Designing a Minibinder Against Methionine Sulfoxide Reductase MsrB

The site on peptide methionine sulfoxide reductase MsrB poses a mixed chemical problem. Aromatic and aliphatic side chains, many on loops, lie beside both acidic and basic groups, so a binder must cover nonpolar surface while finding partners for nearby charges. All structures and binding effects described here are predicted by computation, and none is measured in a laboratory.

Target sequence: MKQYTRPSDEELRKRLTPEQYAVTQHEATEPPFQNAYWNNKAHGIYVDVVSGEPLFSSLDKYDSGTGWPSFTKPLEPDNIVTREDRKLWMVRTEVRSKHGDSHLGHVFDDGPAPTGLRYCMNSAALRFIPVEKLEEEGYGEYLPLFESVLNKERESKR

Starting sequence of the helical, 80-residue binder: MRKELEKRLIELVRSVVEDLEEEFDDEEIIAEKKKELKELARKFKEIGAESLYNFTRIVANGDFGEEYAIKYMKMWLEEQ

Predicted structure:
Amino acid sequence: MKQYTRPSDEELRKRLTPEQYAVTQHEATEPPFQNAYWNNKAHGIYVDVVSGEPLFSSLDKYDSGTGWPSFTKPLEPDNIVTREDRKLWMVRTEVRSKHGDSHLGHVFDDGPAPTGLRYCMNSAALRFIPVEKLEEEGYGEYLPLFESVLNKERESKR
Amino acid sequence: MRKELEKRLIELVRSVVEDLEEEFDDEEIIAEKKKELKELARKFKEIGAESLYNFTRIVANGDFGEEYAIKYMKMWLEEQ
């Protein structure tokens, strides 16, 4: 029963890198193929770098070919807020975190089945927590999500 | 034909770069360009041109955002 809060702007400027701050607070976009998680294939979850609220799972991540980390759906839909981002060429659906009020990225309708959605996120808005660190970091409630995939990988290595 | 689709894509991307550089704001013309880009992406997907499909989709949807759009589109144009 965790509560997620947004730190003060002063604390954010001290804690976040310039890129993390620019992305989450000023809606900057990272370059494609030059960001921390676009090709991360490890098992775990992605949380808001600002509030720590859980947002996405590696189980929903896929290679979109775009150069940004992409997900078919959120891990915690109640932590996601969407709104229209209207610029003439760039009319898009912005995705933000509910509690951190971070700009995360955008969602598009060119994703794979079954959702058809592509949540295209900036790595700088996310912090990846590998499955091995979930309990230590206070996210142990998500460990069961990975039991099936970890069992399959252990069997294939045999 | 793949070459004709590529030629049209090059023309559209060049036009989009010009629009962005000039801050062109005619909504109907922009919408028509986006519609054509989405149609090109669909055709590239149908013929298995994955790299062109991905790039065209990025341009049509605006994935690059304002900060990187001109830079990456110009880099792509210089490659072909």

Each round makes substitutions in the reference, which is the best binder so far, and compares the variant with it.

1. With p.Ile58Met in place, predicted binding is stronger than for the starting design. In binder helix 3, Ile58 rests against target Thr66, whereas Met58 also reaches target Trp68. The flexible, unbranched side chain probably fits the indole ring better. Binder Glu67 also gains contacts with target Ala28 and Thr29, while binder Asp63 leaves Trp68. This variant becomes the reference.

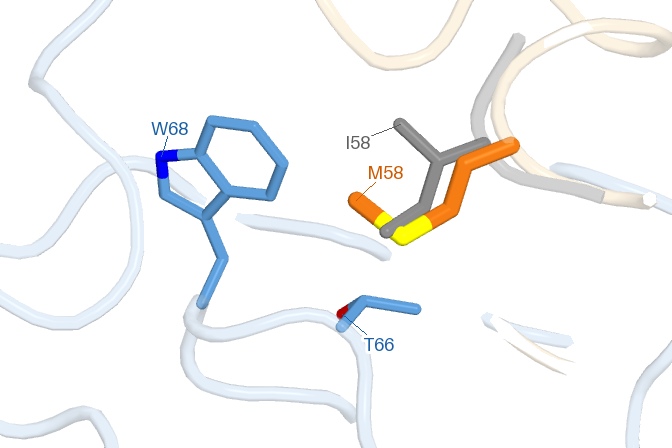
Close-up of p.Ile58Met with target Thr66 and Trp68, showing the old side chain in gray, the new one in orange and target residues in blue. Each close-up shows one of several predicted models, with close polar atoms joined by dashes; the text follows the consensus of the predictions, so the two can differ.

2. Carrying p.Arg57Glu + p.Gly65Lys + p.Glu67Asp + p.Tyr72His, the binder is predicted to interact far more weakly than the reference. No reliable complex emerges. In the reference, binder Arg57 forms a salt bridge with target Asp110 and a hydrogen bond to the backbone of target Ser64. Reversing its charge could repel Asp110, although the other substitutions may contribute. The reference stays.

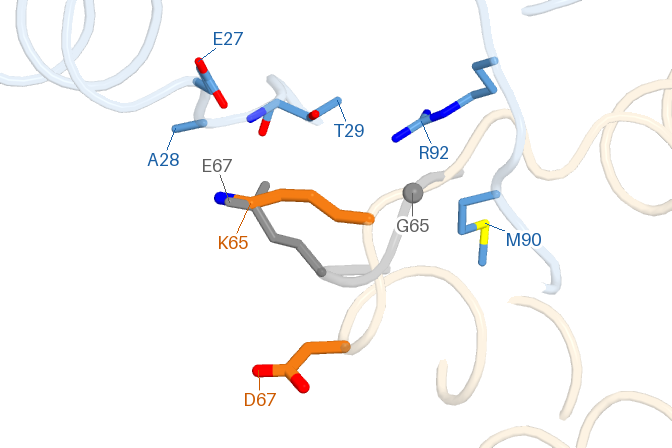
p.Gly65Lys and p.Glu67Asp, overlaid on the reference pose, with target Glu27, Ala28, Thr29, Met90 and Arg92.

3. Taken on its own, p.Ala69Phe appears to disfavor predicted binding. Ala69, in binder helix 4, only grazes target Met90, while the phenyl ring lies against both Met90 and Trp89. However, binder Leu20 loses Trp89, and binder Glu67 loses its target contacts. The ring may disturb its neighbors in this setting, and it is not kept.

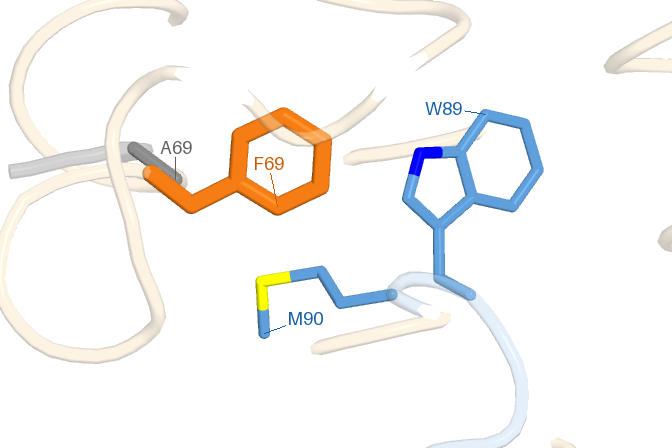
p.Ala69Phe with target Trp89 and Met90.

4. If the binder acquires p.Arg2Lys + p.Arg8Glu + p.Asp63Glu + p.Tyr68Lys, the complex is expected to be far less stable. Binder positions 2 and 8 lie outside the interface. The longer Glu63 keeps the salt bridge to target Arg118 but approaches the like-charged target Asp110. Binder Lys68 trades the tyrosine's packing on target Pro31 for a hydrogen bond to target Thr29, and binder Gly62 loses its backbone hydrogen bond to target Arg92. No single cause can be isolated, and the set is dropped.

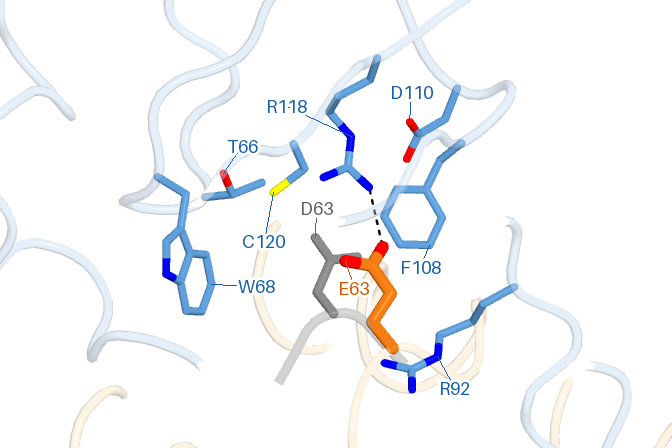
p.Asp63Glu with target Thr66, Trp68, Arg92, Phe108, Asp110, Arg118 and Cys120.

5. With p.Glu67Leu in place, modelled binding is weaker than for the reference. Glu67, on a binder loop, touches target Ala28 and accepts a hydrogen bond from the backbone of target Thr29. Leucine makes no lasting contact, and may simply be ill suited to a polar setting. Glutamate stays.

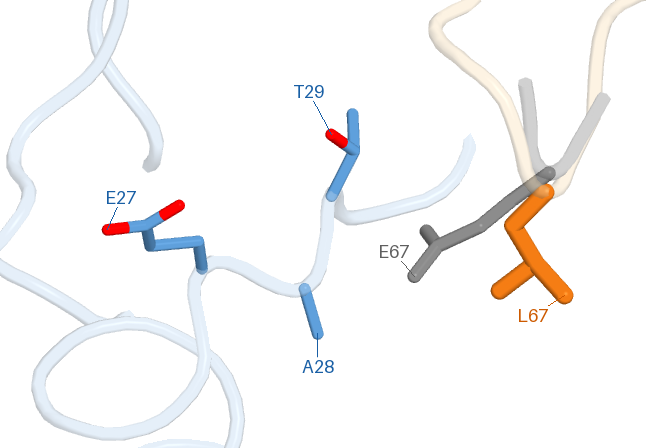
p.Glu67Leu with target Glu27, Ala28 and Thr29.

6. Carrying p.Ile30Met + p.Leu37Val + p.Met58His + p.Glu66Thr, the binder has a far weaker predicted interaction, with no well-defined placement. The set alters two binder residues that cover target Trp89, puts a polar ring in place of the methionine against target Trp68, and removes the salt bridge from binder Glu66 to target Lys87. Any of these could matter, and none is retained.

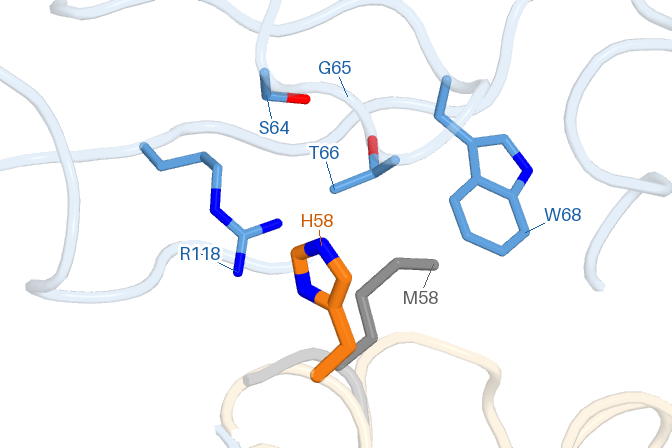
p.Met58His with target Ser64, Gly65, Thr66, Trp68 and Arg118.

7. Taken together, p.Asp19Pro + p.Asp63Phe + p.Glu66Phe + p.Glu67Gln appear to disfavor predicted binding strongly. The variant finds no dependable position on the target. Phenylalanines cannot replace the salt bridges from binder Asp63 and Glu66 to target Arg118 and Lys87, and proline may distort binder helix 1. The reference is unchanged.

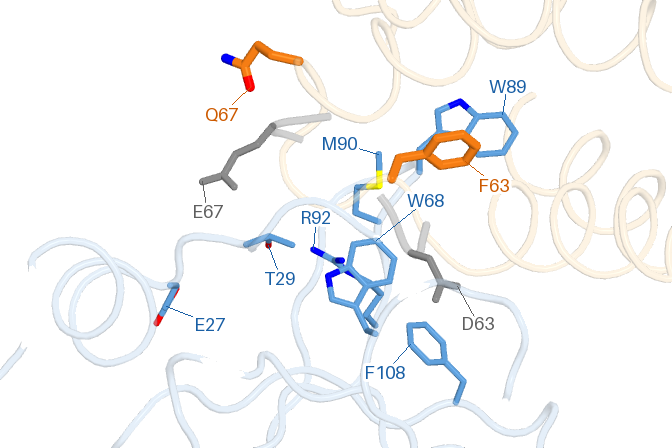
p.Asp63Phe and p.Glu67Gln, overlaid on the reference pose, with target Glu27, Thr29, Trp68, Trp89, Met90, Arg92 and Phe108.

8. If the binder acquires p.Val16Ile, the complex is expected to be about as stable as before. Either branched side chain in binder helix 1 meets target Trp89. Binder Glu67 loses its contacts without evident cost, so their loss alone is unlikely to explain rounds 3 and 5. Valine is kept.

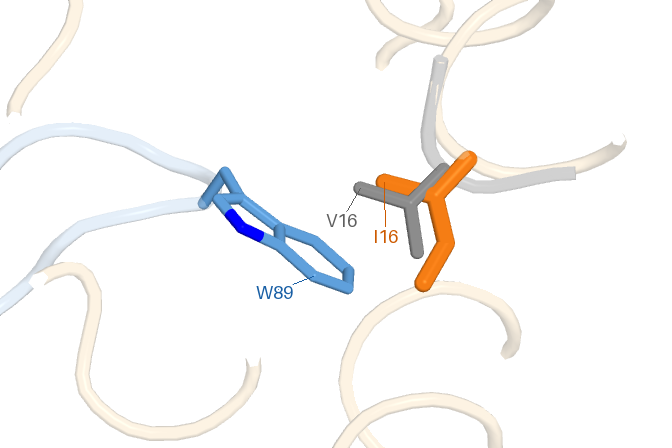
p.Val16Ile with target Trp89.

9. With p.Tyr53Met + p.Asn54Leu + p.Asn61Gln + p.Tyr72Ser in place, predicted binding is far weaker, and the binder's placement is uncertain. In the reference, binder Asn61 lies against target Phe108 and hydrogen-bonds to target Asp110. A longer amide may miss that geometry, and serine cannot reproduce the packing of binder Tyr72 on target Pro32. The set is discarded.

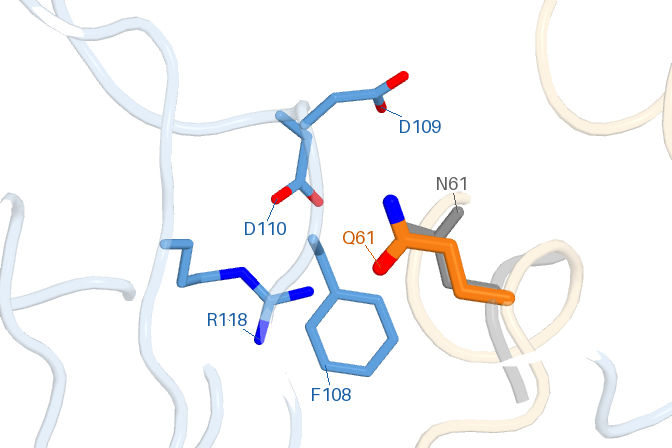
p.Asn61Gln, overlaid on the reference pose, with target Phe108, Asp109, Asp110 and Arg118.

10. Carrying p.Tyr68Thr, the binder forms a far weaker modelled interaction than the reference. The tyrosine in binder helix 4 lies on target Pro31, while threonine has no persistent target contact. Lost packing may contribute, as may the poor fit of a β-branched residue in a helix. Tyrosine remains.

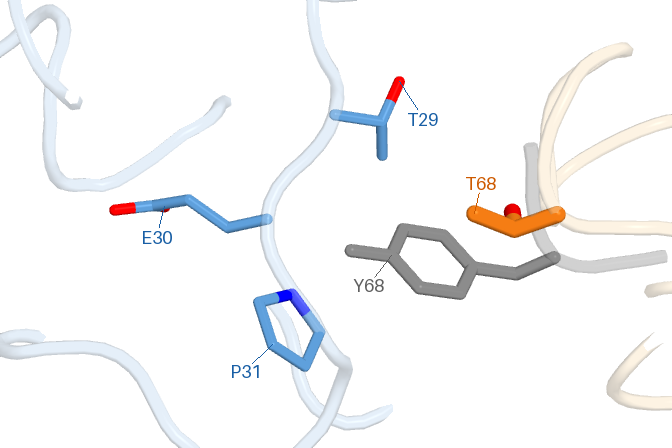
p.Tyr68Thr with target Thr29, Glu30 and Pro31.

11. As a group, p.Lys35Glu + p.Ala49Asp + p.Asp63Glu + p.Lys71Glu appear to disfavor predicted binding strongly, leaving no credible complex. Of these binder positions, only 63 normally contacts the target, at Phe108 and Arg118. The other three add negative charge, which might affect the fold or long-range attraction. The group is not adopted.

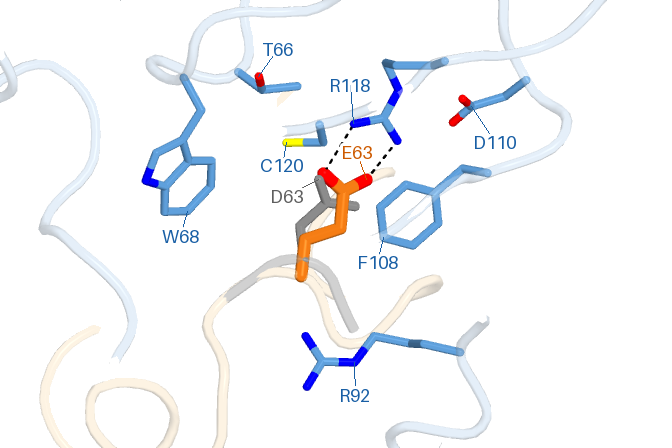
p.Asp63Glu with target Thr66, Trp68, Arg92, Phe108, Asp110, Arg118 and Cys120.

12. If the binder acquires p.Arg2Lys + p.Lys34Leu + p.Asp63Glu + p.Ala69Leu, predicted stability of the complex is about unchanged. Binder Lys34 hydrogen-bonds to the backbone of target Leu88 and Trp89, whereas Leu34 rests on target Met90. Binder Leu69 only brushes Leu88. Binder Glu63 preserves the salt bridge to target Arg118 and touches target Trp68, so it is unlikely to be solely responsible for rounds 4 and 11. The reference stands.

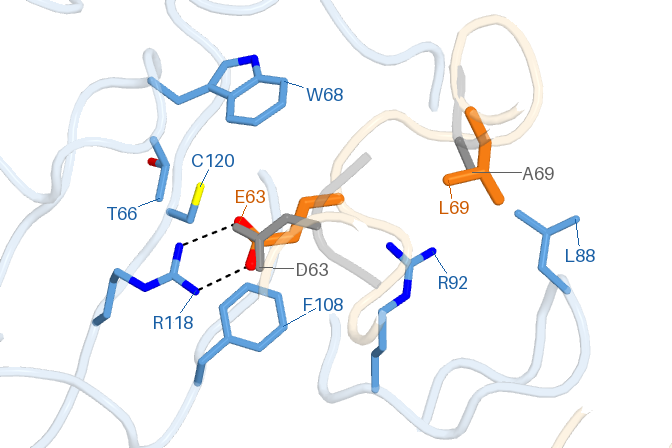
p.Asp63Glu and p.Ala69Leu with target Thr66, Trp68, Leu88, Arg92, Phe108, Arg118 and Cys120.

13. With p.Lys34Leu + p.Thr56Ser + p.Tyr68Asn + p.Ala69Phe in place, predicted binding is stronger than for the reference. Binder Leu34 and Phe69 both lie against target Trp89, while binder Val16 leaves it. Binder Ser56 makes no contact, and binder Asn68 gives up target Pro31 and only skims target Thr29, so Pro31 packing is not indispensable. Phe69 was unfavorable alone, and its altered neighbors may now accommodate it, but no one substitution can be credited. All four enter the reference.

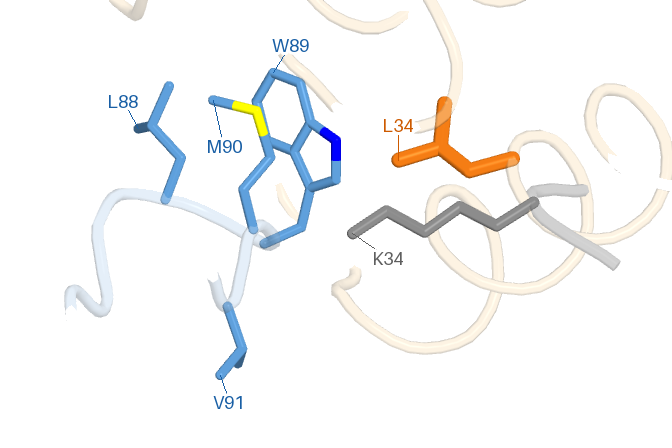
p.Lys34Leu with target Leu88, Trp89, Met90 and Val91.

14. Carrying p.Glu6Lys + p.Glu23Gly + p.Phe24Lys + p.Lys35Arg, the binder has a stronger predicted interaction than the reference. None of these positions holds a target contact before or after. Elsewhere, binder Glu27 gains target Leu88 and binder Phe69 gains target Met90, while binder Leu34 loses target Trp89. The effect is presumably indirect, perhaps through added positive charge or a reshaped loop at binder positions 23 and 24. This variant becomes the reference.

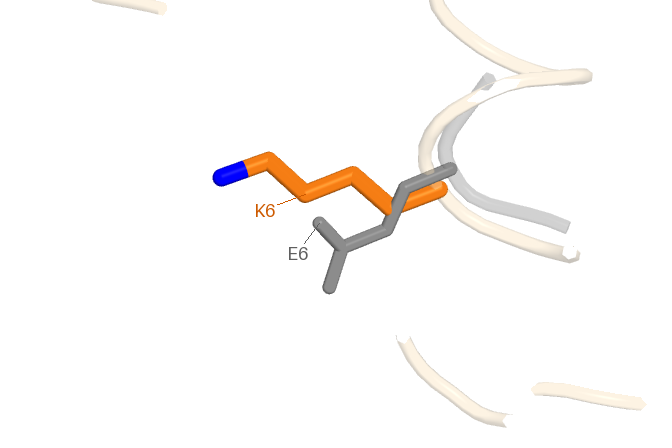
p.Glu6Lys, with no target residue near enough to be drawn.

15. Taken together, p.Arg57Thr + p.Met58Asn + p.Asn61Ile + p.Glu66Trp appear to disfavor predicted binding strongly, and no reliable arrangement is found. The binder gives up the side chains that pair with target Asp110, the methionine against target Trp68, and the Glu66 salt bridge, which in this reference goes to target Arg92. These losses plausibly compound, and the reference stays.

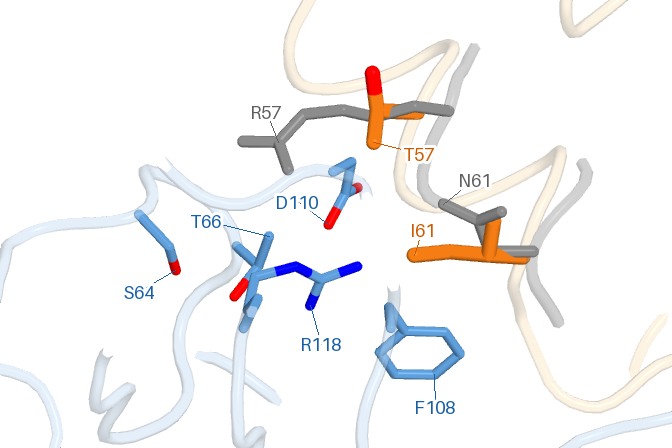
p.Asn61Ile and p.Arg57Thr, overlaid on the reference pose, with target Ser64, Thr66, Phe108, Asp110 and Arg118.

16. If the binder acquires p.Met73Leu, the complex is expected to be about as stable as before. Neither nonpolar residue in binder helix 4 engages the target. Binder Glu27 loses target Leu88, and binder Asn54 loses a hydrogen bond to the backbone of target Gly65, at no apparent cost. Methionine is kept.

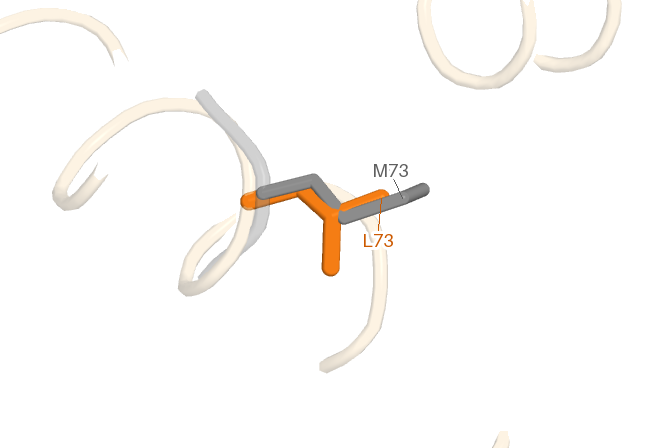
p.Met73Leu, with no target residue near enough to be drawn.

17. With p.Ser51Glu in place, predicted binding is about the same as for the reference. This position in binder helix 3 makes no lasting target contact with either residue, which may explain why it tolerates a charge. Serine remains.

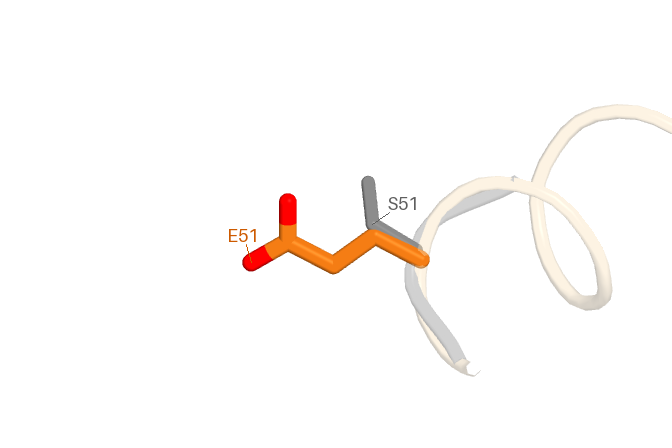
p.Ser51Glu, with no target residue near enough to be drawn.

18. Carrying p.Asp25Glu + p.Glu27Arg + p.Phe64Leu + p.Gly65Ala, the binder is predicted to interact far more weakly, without a settled placement. In the reference, binder Glu27 lies against target Leu88 and Trp89, and binder Phe64 against target Trp68. Reversing a charge, removing an aromatic ring or restricting the loop at binder Gly65 could each contribute. The set is not kept.

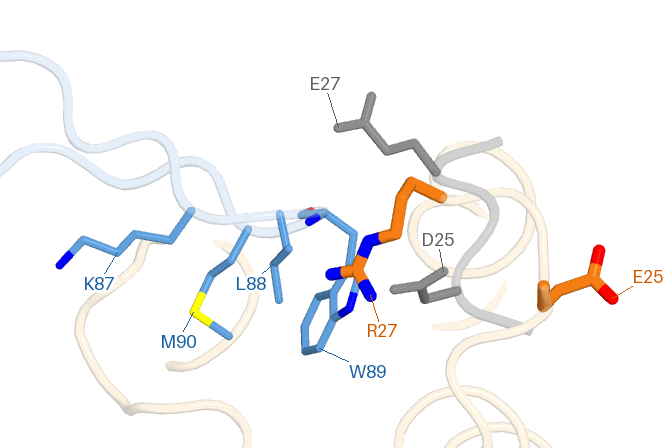
p.Glu27Arg and p.Asp25Glu, overlaid on the reference pose, with target Lys87, Leu88, Trp89 and Met90.

The best design overall is the round 14 variant, which combines the substitutions of rounds 1, 13 and 14. Its predicted binding is far stronger than that of the starting design, and its interface is modelled with confidence.

Final sequence: MRKELKKRLIELVRSVVEDLEEGKDDEEIIAEKLRELKELARKFKEIGAESLYNFSRMVANGDFGEENFIKYMKMWLEEQ

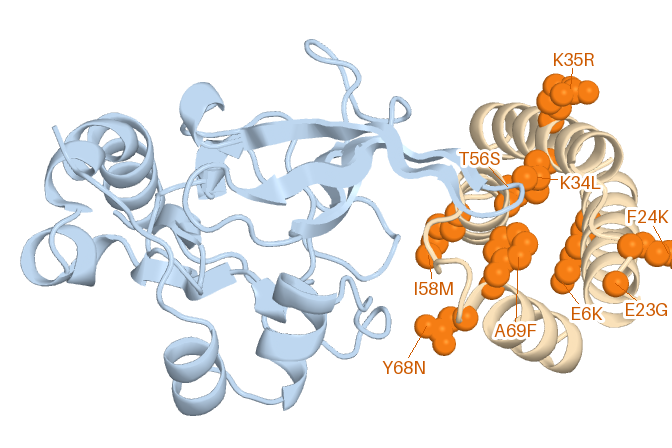
The whole final complex, with the target in pale blue, the binder in pale orange and side chains that differ from the start as orange spheres.

The predictions favor a binder that covers both target tryptophans. Target Trp68 is met by flexible, nonpolar Met58 and aromatic Phe64. The target's Leu88–Met90 stretch, centered on Trp89, is covered by binder Leu20, Glu27, Ile30 and Phe69, with Phe69 favored only alongside other substitutions. Binder Tyr72 supplies a ring against target Pro32.

They also favor keeping the polar partners matched: basic Arg57 and the short amide of Asn61 for target Asp110, an acid at binder position 63 for target Arg118, and another at 66 for target Arg92 or Lys87. Binder Gly62 adds a backbone hydrogen bond to Arg92. The predictions argue against stripping or reversing these charges, although that evidence comes from combined substitutions. In the background tested, they also disfavor leucine at binder position 67 and threonine at 68.